The starting design is a 122-residue nanobody, modelled against a mostly helical patch of a DUF3194 domain-containing protein from Bacillaceae.

Target: MVDEQLIRYAAPELYQRMMETFSAFHIHPYEVQATLLKKESGYDVTIRFSSNFSQVVTAHFSYEQASHPDEEVNRFFENAANQCRSVLMAEYYKMIKP

Starting nanobody: EVQLVESGGGLVQPGGSLTLSCAASGFLFPPYVMAWYRQAPGKKRELVAGIGLAGLTIYADSVKGRFTISRDNAKNSVYLQMNSLRAEDTAVYYCAAKSRLRSRGPTPERYWGQGTLVTVSS

Residues are numbered sequentially along each chain, not by an antibody scheme. The binder's V33 (CDR1), L56 and I58 (CDR2), and framework Y37 and L47 cover a largely hydrophobic stretch of target helix that includes M89, Y92, Y93, M95 and I96. Binder L53 and A54 meet a second patch around target H26, H28 and Y30. From CDR3, R100 pairs with target glutamates, while K98 and R110 hydrogen-bond to the backbone near the target's C-terminus.

Every structure and outcome here is a computed prediction, with no binding measurement behind it. Each mutant is made from the best design so far, called the baseline, and compared with it.

## A54→S

Would A54→S in CDR2 count as an affinity-maturing change?

Result: No, predicted affinity stays flat, and the baseline keeps alanine. Serine still rests against target H26 and H28. The backbone hydrogen bond to H26 disappears, while binder L56 picks up a contact with that histidine. A small polar side chain seems to fit without adding much.

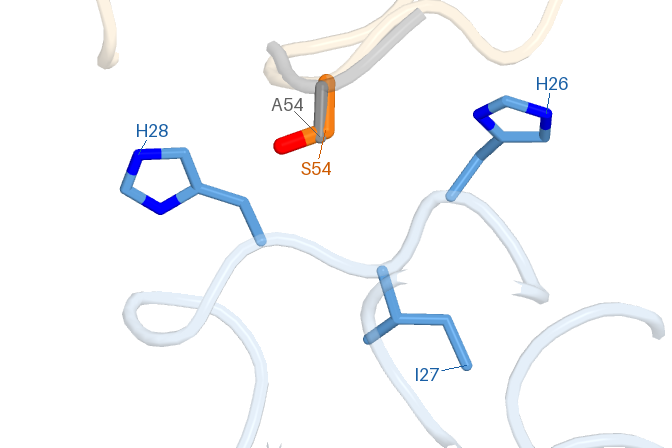
A54→S, with the old side chain in gray, the new one in orange, and target H26, I27 and H28 in blue. In every panel, a dashed line is a polar contact in that particular model; the text counts only contacts that most of the models share.

## I58→R

What does I58→R in CDR2 do to the binder's affinity?

Result: It lowers predicted affinity sharply. Isoleucine sits against target Y92, Y93 and I96, whereas the arginine mutant has no reliable docked position. Burying a long, charged side chain among those residues is probably costly.

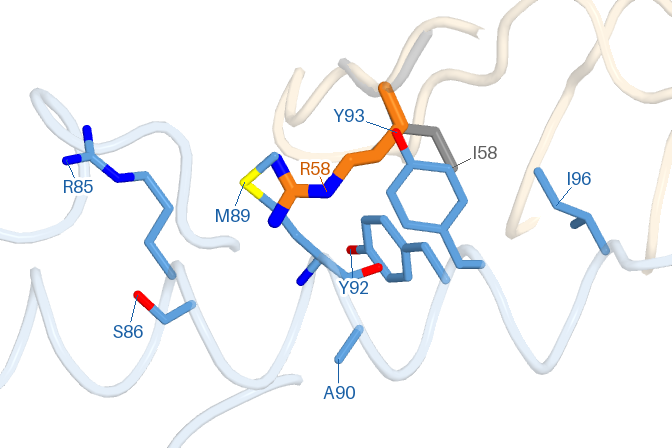
I58→R laid onto the baseline's pose, near target M89, Y92, Y93 and I96.

## A54→L

How does A54→L look for binding?

Result: Poor; modelled binding deteriorates badly. Alanine lies close enough to target H26 and H28 to touch both, and with leucine no convincing complex forms. Since serine is tolerated, bulk is the likely problem.

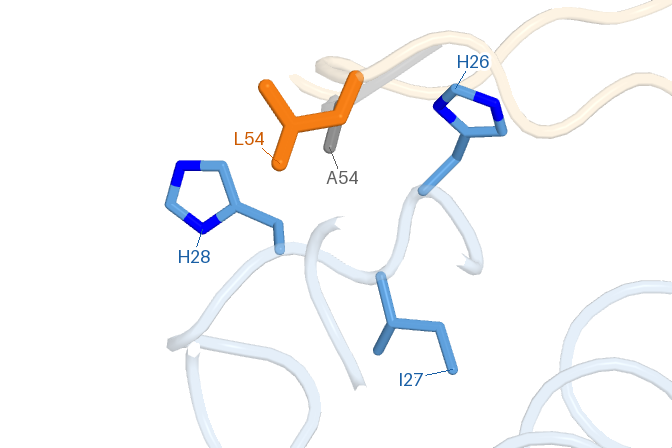
A54→L beside target H26, I27 and H28.

## I58→N

Can we tell whether I58→N damages the interface?

Result: Yes, binding is predicted to suffer greatly. Asparagine is about the size of isoleucine, yet the fit against target Y92, Y93 and I96 gives way to an uncertain placement. Together with the arginine mutant, this suggests that the site needs a nonpolar side chain.

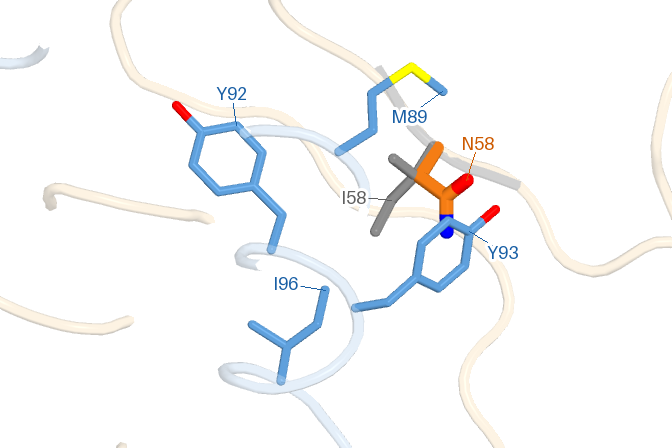
I58→N overlaid on the baseline's pose, with target M89, Y92, Y93 and I96.

## L56→F

How does L56→F in CDR2 affect the thermodynamic favorability of binding?

Result: It goes down steeply in the prediction. Leucine nestles among target R85, L88, M89 and Y92, but the phenylalanine mutant finds no clear way to dock. Both residues are hydrophobic, so the larger, flat ring may simply not fit.

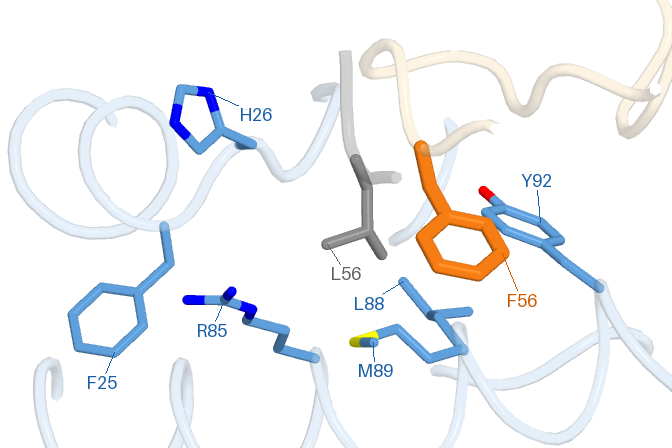
L56→F among target R85, L88, M89 and Y92.

## G52→L

Is G52→L in CDR2 an affinity-maturing change?

Result: No, it severely erodes predicted affinity. Glycine only grazes target Y92, and leucine leaves the complex poorly defined. A residue with little contact can still matter: glycine may leave room for the tyrosine or let the loop adopt its shape.

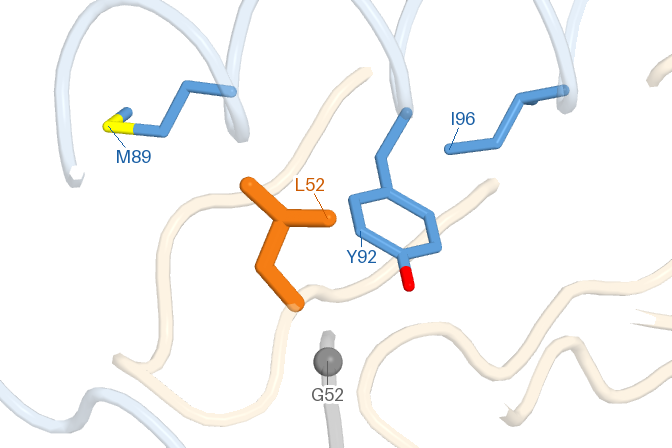
G52→L near target M89, Y92 and I96.

## R100→E

What does R100→E in CDR3 do to affinity?

Result: It lowers the computed affinity. Arginine forms salt bridges with target E31 and E91 and leans on Y92 and M95. With glutamate, the binder cannot be placed reliably, plausibly because its negative charge repels those acidic partners.

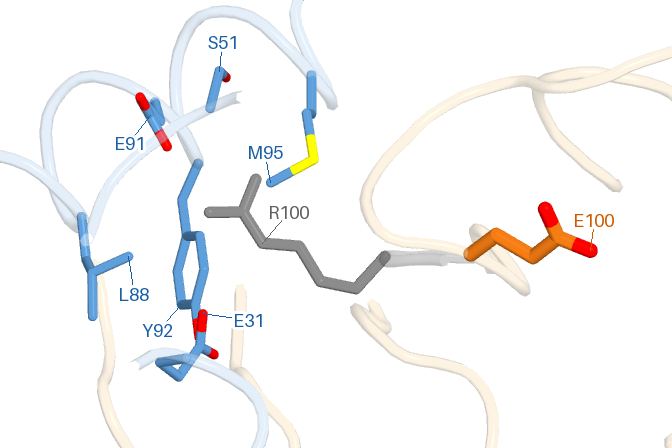
R100→E with target E31, E91, Y92 and M95.

## R110→W

How does R110→W in CDR3 look for binding?

Result: Poor, with a large predicted loss. Arginine hydrogen-bonds to the backbone of target M95 and K97, and the tryptophan mutant has no settled binding mode. A rigid indole probably cannot match arginine's reach or its array of hydrogen-bond donors.

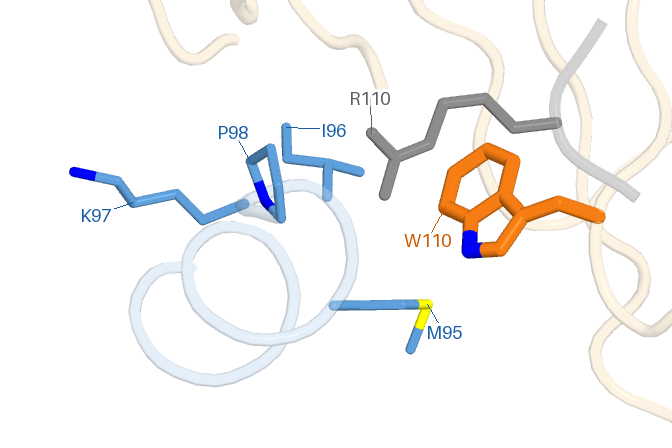
R110→W beside target M95, I96, K97 and P98.

## L56→G

Does L56→G damage the interface?

Result: Yes, binding is expected to suffer heavily. Glycine removes the side chain that touches target R85, L88, M89 and Y92, and no dependable complex emerges. The mutation likely leaves a gap and may also loosen CDR2.

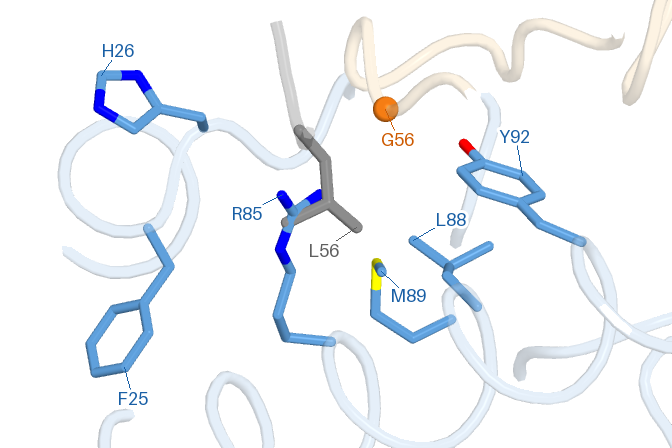
L56→G facing target R85, L88, M89 and Y92.

## L56→H

How is the favorability of binding affected by L56→H?

Result: It drops a long way in the model. Leucine's seat on the target helix is replaced by an ambiguous docking. Histidine is both flat and polar, and alongside phenylalanine and glycine it points to a need for a medium-sized aliphatic side chain.

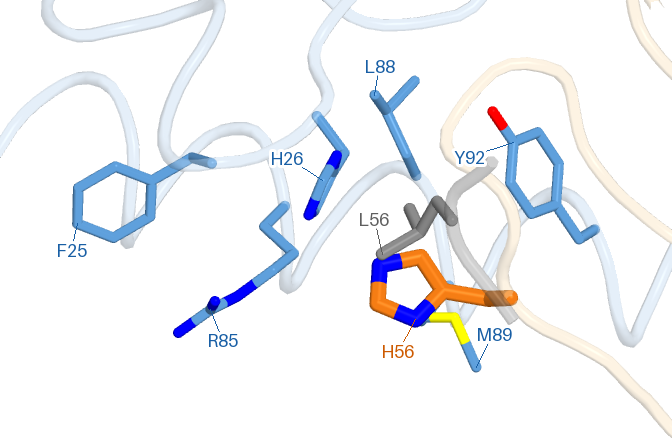
L56→H with target H26, R85, L88, M89 and Y92.

## K98→E

Would K98→E in CDR3 mature affinity?

Result: No, it erodes predicted affinity drastically. Lysine lies against target M95 and donates a hydrogen bond to its backbone, while the glutamate mutant lacks a trustworthy pose. A carboxylate cannot donate that bond and is probably unwelcome beside a backbone carbonyl and a methionine.

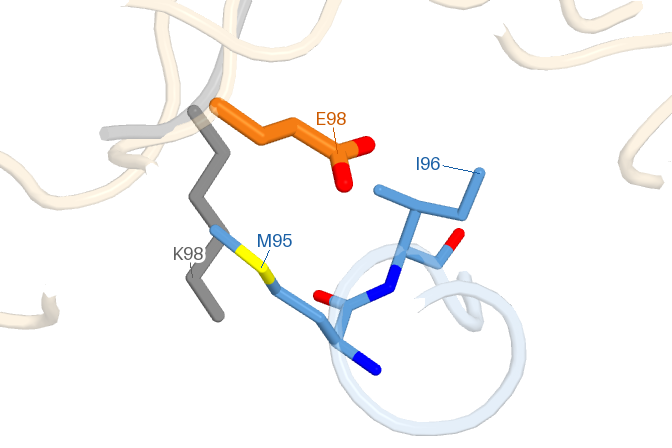
K98→E placed on the baseline's pose, next to target M95 and I96.

## K98→D

What does K98→D do to affinity?

Result: It lowers modelled affinity by a wide margin. Again, no well-defined arrangement replaces lysine's contact with target M95. Acids of different lengths fare alike, which suggests that negative charge is the trouble. The starting design remains the baseline.

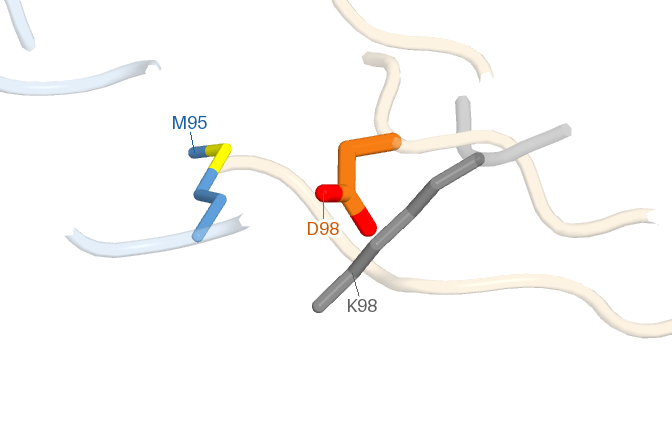
K98→D next to target M95.

## P31→G

How does P31→G in CDR1 look for binding?

Result: Very promising: predicted binding improves greatly, and this mutant becomes the baseline. Neither proline nor glycine makes lasting contact with the target. Elsewhere, binder L56 gains target H26, and binder L101 replaces L53 against target Y30. These shifts do not readily explain so large a gain. One possibility is that removing proline's backbone constraint lets the loops settle more comfortably.

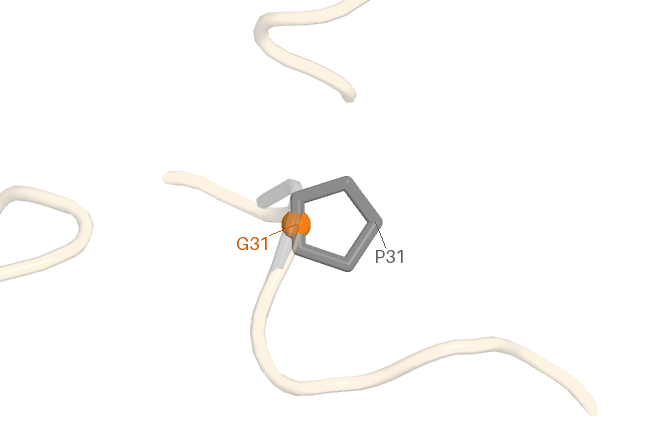
P31→G, with no target residue close enough to be drawn.

## A54→I

Can we tell whether A54→I, added to the G31 baseline, harms the interface?

Result: Yes, computed binding suffers badly. Alanine's close approach to target H26 and H28, with its backbone hydrogen bond to H26, gives way to an unresolved docking. As with leucine, the branched side chain probably crowds this spot.

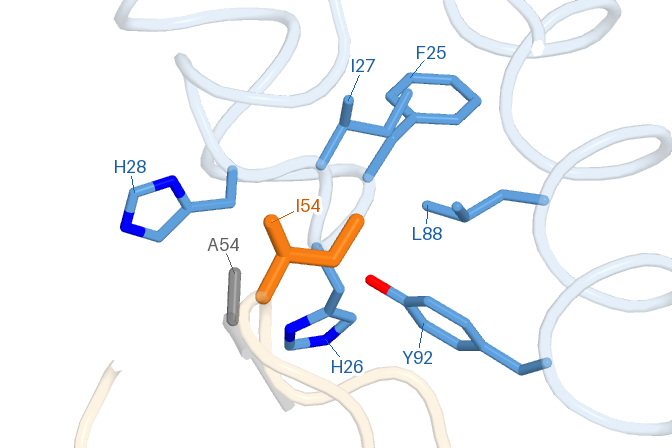
A54→I laid onto the baseline's pose, near target H26, I27, H28 and Y92.

## K98→M

How does K98→M affect the thermodynamic favorability of binding?

Result: It goes up in the prediction, and M98 joins G31 in the baseline. Methionine gives up the hydrogen bond to target M95 but rests against both M95 and I96. Binder L28 gains target Y30, and binder L53 gains Y30 and E31. Meanwhile, binder A35, L47 and L56 lose touch with target I96, Y93 and L88, respectively.

Lysine's charge and hydrogen bond thus appear dispensable. Given how the acids fare, this position seems to prefer a long, nonpolar side chain, though the shifts elsewhere may contribute.

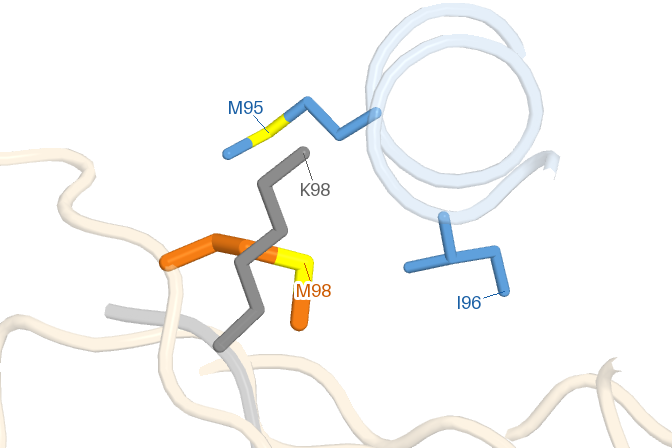
K98→M beside target M95 and I96.

## A54→G

Would A54→G be considered an affinity-maturing change?

Result: Yes, it is predicted to mature affinity, and it is kept. In the baseline, alanine contacts target H26, I27 and H28 and makes a backbone hydrogen bond to H26. Glycine merely brushes these residues, and binder L101 also loses target Y30. Lost contacts do not account for a gain, but glycine may relieve crowding or backbone strain. That would fit serine being tolerated while leucine and isoleucine are not.

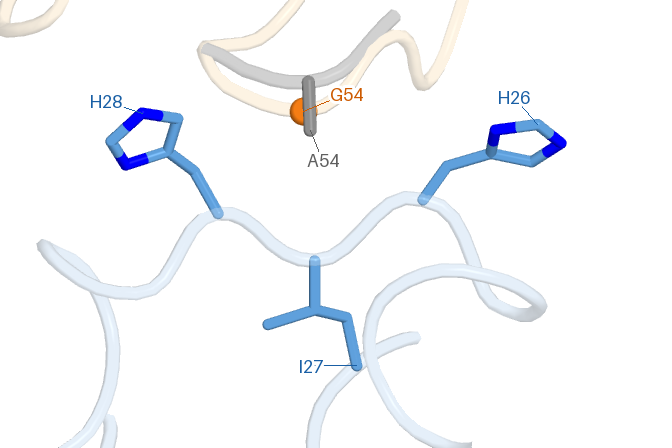
A54→G beside target H26, I27 and H28.

## What this target wants

The best design of the series carries P31→G/A54→G/K98→M. Its predicted binding is far better than that of the start, and its modelled interface is well defined.

Final nanobody: EVQLVESGGGLVQPGGSLTLSCAASGFLFPGYVMAWYRQAPGKKRELVAGIGLGGLTIYADSVKGRFTISRDNAKNSVYLQMNSLRAEDTAVYYCAAMSRLRSRGPTPERYWGQGTLVTVSS

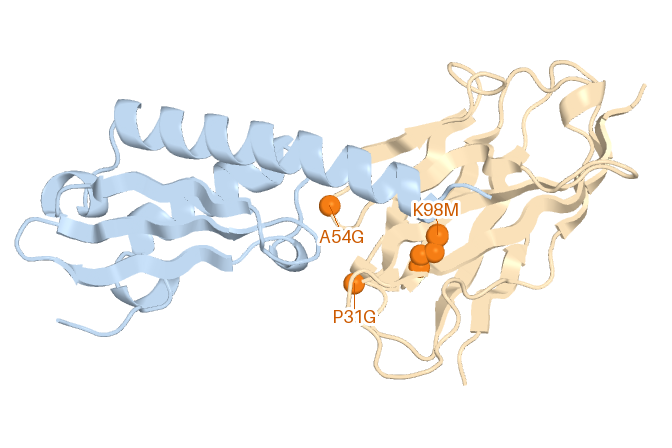
The final complex, with the target in pale blue, the binder in pale orange, and P31→G/A54→G/K98→M marked by orange spheres.

The predictions favor a closely fitted hydrophobic surface over target M89, Y92, Y93, M95 and I96. On the binder, that means leucine at 56, isoleucine at 58 and methionine at 98, supported by V33 and L47. Around this core, they favor keeping binder R100 to pair with target E31 and E91, and binder R110 to hydrogen-bond to the target backbone. Binder Y37 and R102 also form hydrogen bonds, to target I96 and N52 respectively, though no mutant tests them.

In the binder's loops, the predictions favor glycine at 31, 52 and 54, probably for room or flexibility. They argue against bulk at 52 or 54, a ring or a missing side chain at 56, polar or charged residues at 58, acids at 98 or 100, and tryptophan at 110.